# Side-chain replacements in a nanobody against a Streptomyces protein

The target was a DUF6415 family natural product biosynthesis protein from Streptomyces, possibly a single domain of it.

Target sequence: MDWKQVYRSLDRLLGEDDHPQPTHIDHDAAEELAQRFRGAVMQLVHRGLRDDADRDPEAARLIALARELRDEELPSGAQQALGLLRRLGAVTVELVDRLESMGIIEGVSKC

Starting nanobody, numbered sequentially along the chain: QVQLVESGGGLVQPGRSLRLSCAASGYTIRYRRLAWYRQAPGKQRELVASITILGDTDYADSVKGRFTISRDNGKNTVYLQMNSLKPEDTAVYYCNVRSTNYWGQGTQVTVSS

Every structure and binding change described here was predicted by computer, and none was measured.

## 1. R30S/L54V

The binder's Arg30, in CDR1, formed a salt bridge with target Asp11, packed against Leu14 and hydrogen-bonded to the Gly15 backbone. Its Leu54, in CDR2, rested on target Arg86, Arg87 and Ala90. Versus the incumbent, here the starting design, this candidate was predicted to be a far weaker binder. No reliable pose emerged, and either shortened side chain could have been responsible.

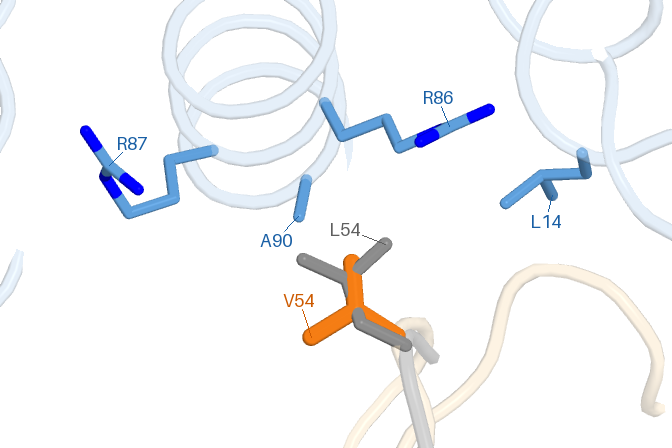
L54V overlaid on the earlier pose near target Leu14, Arg86, Arg87 and Ala90, with the old side chain gray, the new one orange and target residues blue. In every panel, a dashed line is a polar contact in that particular model; the discussion ignores those that don't recur across predictions.

## 2. Y31L/L54D

The binder's Tyr31, in CDR1, lay against target Tyr7, Asp11 and Cys111 and hydrogen-bonded to Asp11, while its Leu54 covered Arg86, Arg87 and Ala90. Judged against the incumbent, the pair conferred greatly diminished predicted binding, with no dependable pose. Losing a ring or placing a charge against Ala90 may have outweighed any attraction to the target's arginines.

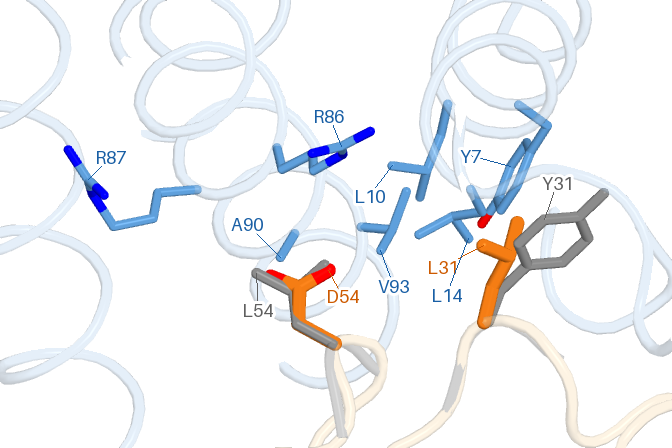
Y31L/L54D overlaid on the earlier pose near target Tyr7, Leu10, Arg86 and Ala90.

## 3. S99R

The binder's Ser99, in CDR3, made a backbone hydrogen bond to target Ser101. Given S99R, predicted binding dropped steeply, and the binder could not be placed with confidence. Despite the acidic target residues nearby, arginine was perhaps too bulky.

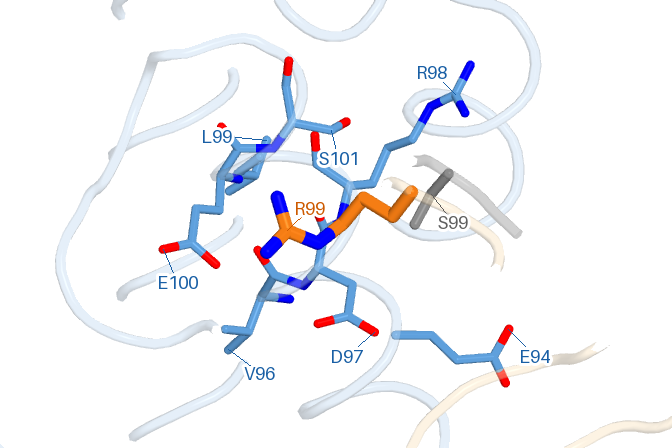
S99R overlaid on the earlier pose near target Glu94, Asp97, Arg98 and Ser101.

## 4. R30P/Y31W

The binder's Arg30 and Tyr31 both held target Asp11. These replacements likely made the binder much looser than the incumbent, and the modelled pose was uncertain. Proline removes the charge and restricts the backbone, while tryptophan enlarges the ring; either could have been costly.

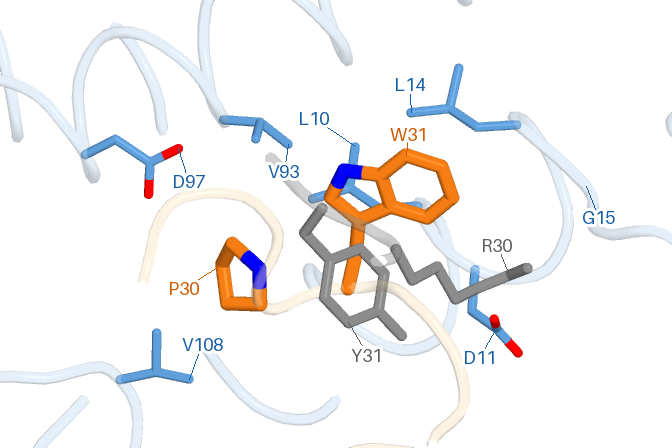
R30P/Y31W near target Leu10, Asp11, Leu14 and Gly15.

## 5. R33P

The binder's Arg33, in CDR1, formed a salt bridge with target Glu58 but also sat near the like-charged Arg61. Predicted binding after R33P was much stronger, and this candidate became the incumbent. Pro33 packed against target Glu94, and the binder's Ser99 gained a hydrogen bond to Asp97. Relief of repulsion and a better-seated loop plausibly outweighed the lost salt bridge.

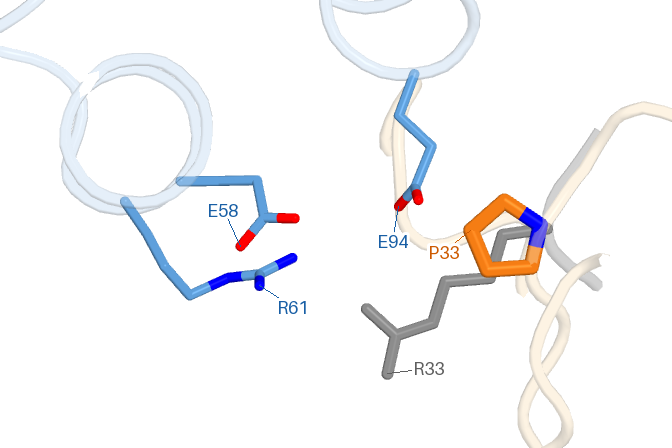
R33P near target Glu58, Arg61 and Glu94.

## 6. Y31D

The binder's Tyr31 still contacted target Tyr7, Asp11 and Cys111. Grafting Y31D onto the incumbent greatly loosened its predicted grip, leaving no credible pose. Aspartate probably both sacrificed ring packing and repelled target Asp11.

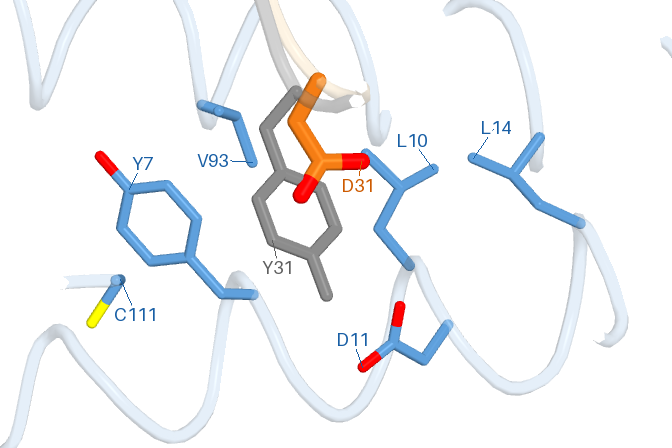
Y31D overlaid on the earlier pose near target Tyr7, Asp11 and Cys111.

## 7. Y31T/I53F

This candidate changed the binder's Tyr31, beside target Tyr7 and Asp11, and its CDR2 residue Ile53, which packed against Ala90 and Glu94. Versus the incumbent, it was probably a far weaker binder, and no pose was convincing. Threonine may have been too small, or phenylalanine too large.

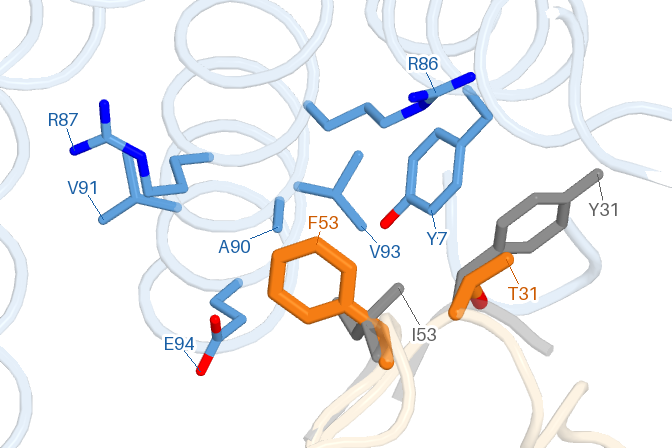
Y31T/I53F overlaid on the earlier pose near target Tyr7, Ala90 and Glu94.

## 8. R30Y/S99T

In the incumbent, the binder's Arg30 bridged both target Asp11 and Asp17, while its Ser99 touched Glu94 and hydrogen-bonded to Asp97. The replacements conferred sharply diminished predicted binding, without a reliable pose. Tyrosine cannot form salt bridges, though threonine's extra methyl group may also have mattered.

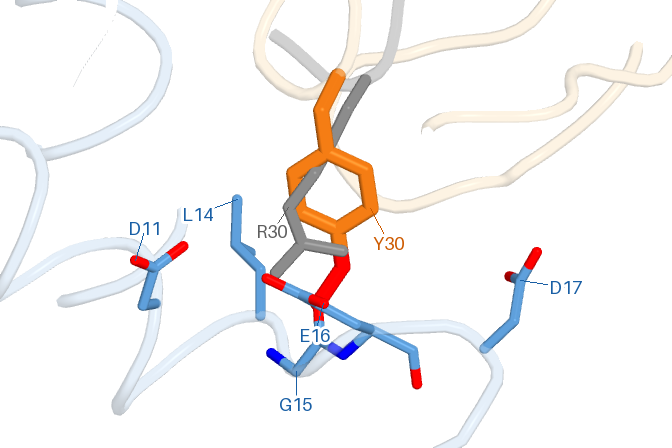
R30Y near target Asp11, Leu14 and Asp17.

## 9. R30M

The binder's Arg30 combined its two salt bridges with packing against target Leu14 and a hydrogen bond to Gly15. Given R30M alone, predicted binding fell steeply, and no trustworthy pose remained. Methionine keeps a long, flexible chain, so arginine's charged, hydrogen-bonding tip appeared to be what counted.

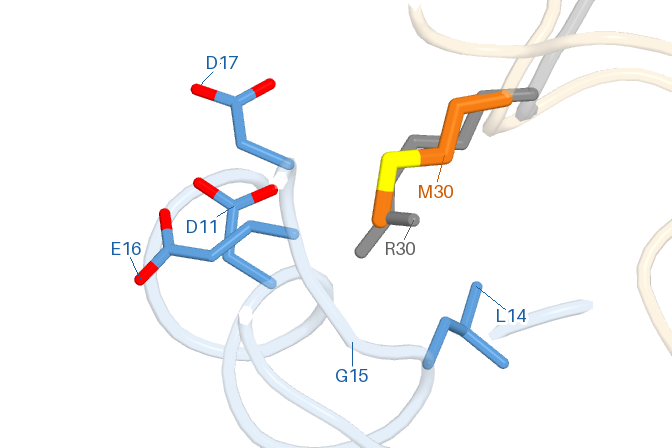
R30M near target Asp11, Leu14, Gly15 and Asp17.

## 10. Y27K/Y31I

The binder's Tyr27, in CDR1, rested on target Ser109, and its Tyr31 on Tyr7, Asp11 and Cys111. The pair likely made the binder far looser than the incumbent, with no confident placement. Loss of the ring at 31 fitted earlier results, but a contribution from Lys27 could not be excluded.

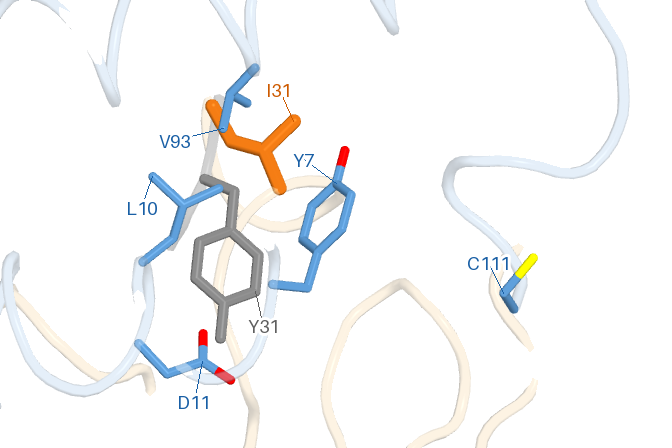
Y31I near target Tyr7, Leu10, Asp11 and Cys111.

## 11. Y31F/P33T

The binder's Tyr31 hydrogen-bonded to target Asp11 as well as packing there, and its Pro33 lay against Glu94. Predicted binding after these replacements was about the same, so the incumbent stayed. Phe31 packed against target Tyr7, Leu10, Asp11 and Leu14, and Thr33 hydrogen-bonded to Glu94. The binder's Arg30 gained a hydrogen bond to the Asp11 backbone but lost Leu14 and Asp17, and its Arg32 lost a bond to Cys111. The six-membered ring seemed more important than its hydroxyl, although the replacements may have offset each other.

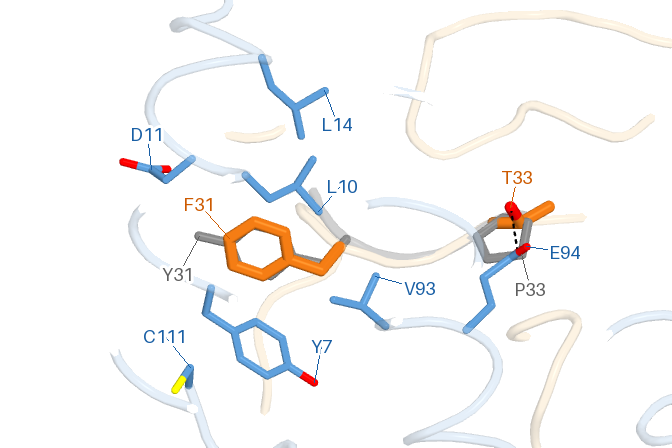
Y31F/P33T near target Tyr7, Leu10, Asp11, Leu14 and Glu94.

## 12. Y27L

The binder's Tyr27 packed against target Ser109. Grafting Y27L onto the incumbent left its predicted grip essentially unchanged, and the replacement was not kept. Leu27 only grazed Ser109 and Cys111. Elsewhere, the binder's Arg30 lost its bridge to target Asp17, and its Asp72 came near that same acid. The ring at 27 apparently contributed little.

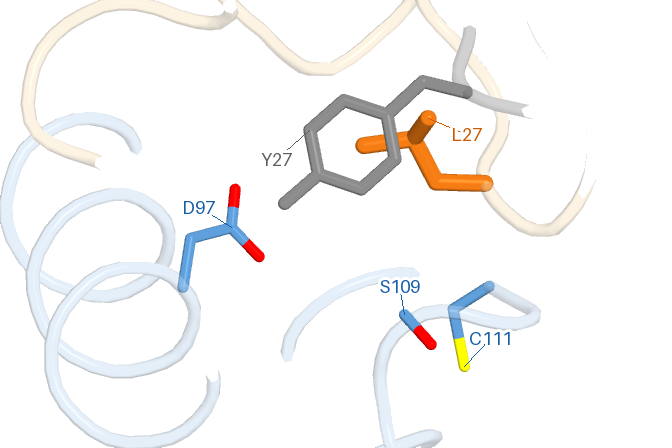
Y27L near target Asp97, Ser109 and Cys111.

## 13. T28K/T100Q

The binder's Thr28, in CDR1, brushed target Cys111, and its Thr100, in CDR3, packed against Asp97 and Ser101. Versus the incumbent, this candidate was probably the stronger binder, and it took over. Lys28 packed against Cys111 and made a backbone-to-backbone hydrogen bond with it, while Gln100 kept threonine's partners. The binder's Leu54 gained packing on Ala90, and its Ser99 lost packing on Glu94. Firmer contact with the target's chain end may have helped, but neither replacement was tested alone.

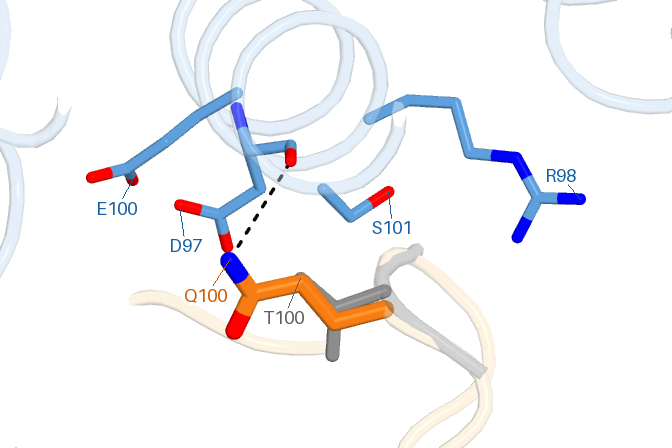
T100Q near target Asp97, Arg98, Glu100 and Ser101.

## 14. Y27R/Q100N

The binder's Tyr27 now only skimmed target Lys110 and Cys111, while its Gln100 lay against Asp97 and Ser101. Judged against the incumbent, the pair conferred improved predicted binding and was carried forward. Arg27 formed a salt bridge with target Glu100 and packed against Ser109 and Cys111. Asn100 packed against and hydrogen-bonded to target Asp97. The binder's Arg32 and Ser99 also gained packing on Asp97, and Ser99 regained Glu94. Both replacements supplied partners for acidic residues, so either or both could explain the gain.

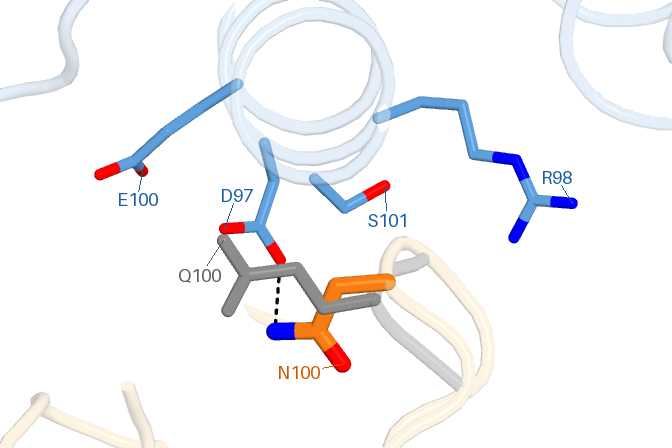
Q100N near target Asp97, Arg98, Glu100 and Ser101.

## 15. Y31V/S99N

The binder's Tyr31 retained its contacts with target Tyr7, Asp11 and Cys111, and its Ser99 nestled against Glu94 and Asp97, hydrogen-bonding to the latter. Given these replacements, predicted binding plunged, and no reliable pose was found. Removing the ring and enlarging the serine were both plausible causes.

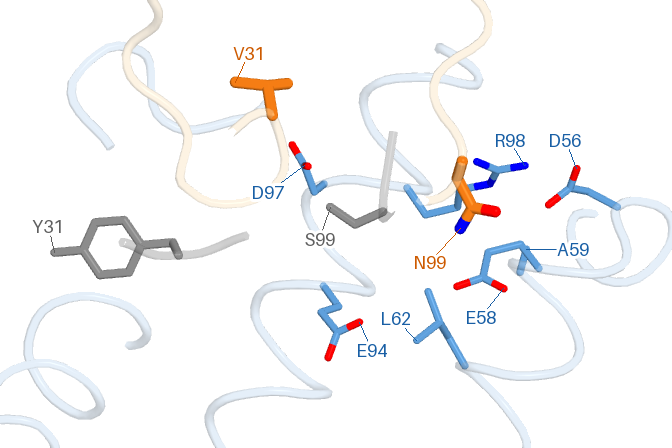
Y31V/S99N overlaid on the earlier pose near target Glu58, Glu94, Asp97 and Arg98.

## 16. I53W/L54F

The binder's Ile53 and Leu54 together covered target Arg86, Arg87, Ala90 and Glu94. These replacements likely made the binder far looser than the incumbent. Trp53 packed against target Leu10, Leu14, Arg86, Gly89 and Ala90, with a backbone hydrogen bond to Gln21, and Phe54 touched Leu14 and Arg86. The binder's Lys28 and Tyr31 gained packing, but its Arg32 and Ser99 lost packing on Asp97, and its Arg27 on Ser109. The bulky rings may have shifted the binder, showing that new contacts need not mean a better fit.

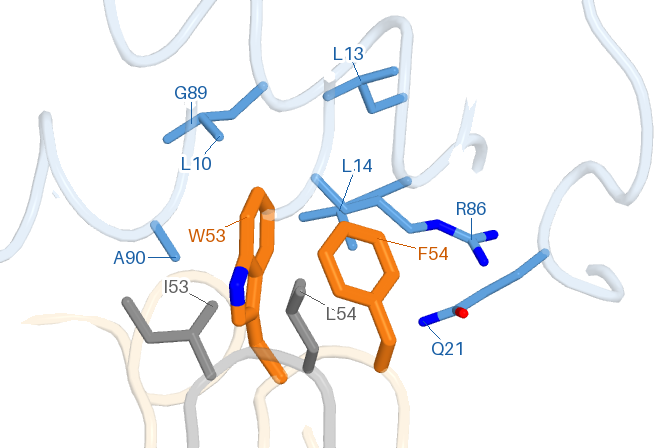
I53W/L54F near target Leu10, Leu14, Gln21, Arg86 and Ala90.

## 17. R27N/R32L

The binder's Arg27 bridged target Glu100 and lay against Ser109 and Cys111. Its Arg32, also in CDR1, bridged Asp97 and hydrogen-bonded to the Cys111 backbone. Predicted binding after these replacements was weaker, and the incumbent remained. Asn27 made no lasting contact, Leu32 barely reached Asp97, and the binder's Lys28 and Tyr31 lost their packing on Cys111. The lost salt bridges probably mattered, though their separate costs were unknown.

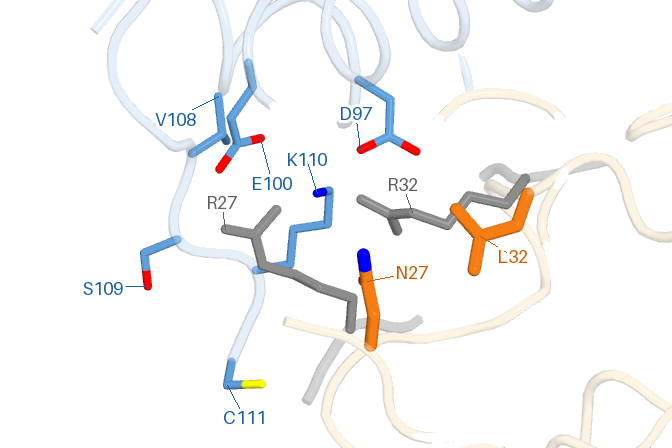
R27N/R32L near target Asp97, Glu100, Ser109 and Cys111.

## What the predictions favor

The best design was candidate 14, carrying Y27R/T28K/R33P/T100N relative to the start. Its modelled interface was confident, and its predicted binding was far stronger than the starting design's.

Final sequence: QVQLVESGGGLVQPGRSLRLSCAASGRKIRYRPLAWYRQAPGKQRELVASITILGDTDYADSVKGRFTISRDNGKNTVYLQMNSLKPEDTAVYYCNVRSNNYWGQGTQVTVSS

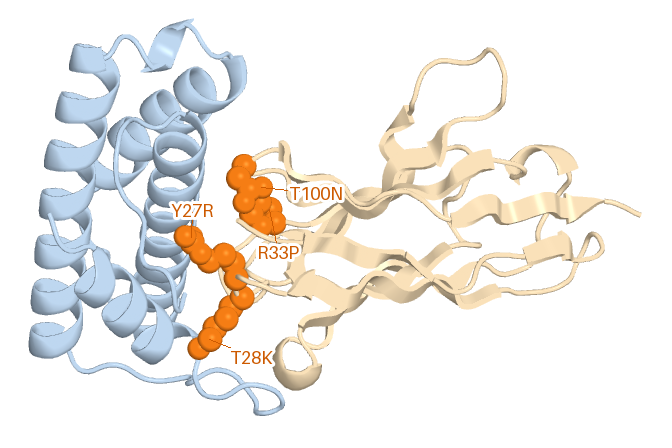
The final complex, with the target pale blue, the binder pale orange and side chains that differ from the start as orange spheres.

The predictions favored a CDR1 rich in positive charge facing the target's acids: binder Arg30 with Asp11 and Asp17, Arg32 with Asp97, and Arg27 with Glu100. The evidence was clearest for Arg30. Binder position 31 suited a six-membered aromatic ring against target Tyr7 and Asp11, and Lys28 lay against target Cys111. At binder position 33, proline was favored over arginine, and threonine appeared tolerable alongside Phe31.

In CDR2, the predictions favored keeping the aliphatic Ile53 and Leu54 over target Ala90. In CDR3, they favored the compact, polar Ser99 and Asn100 beside target Asp97.

They argued against removing the charge at binder position 30, placing an acid at 31, putting arginine near target Arg61, enlarging Ser99, or crowding CDR2 with aromatic rings. Lessons drawn only from paired replacements remained the least certain.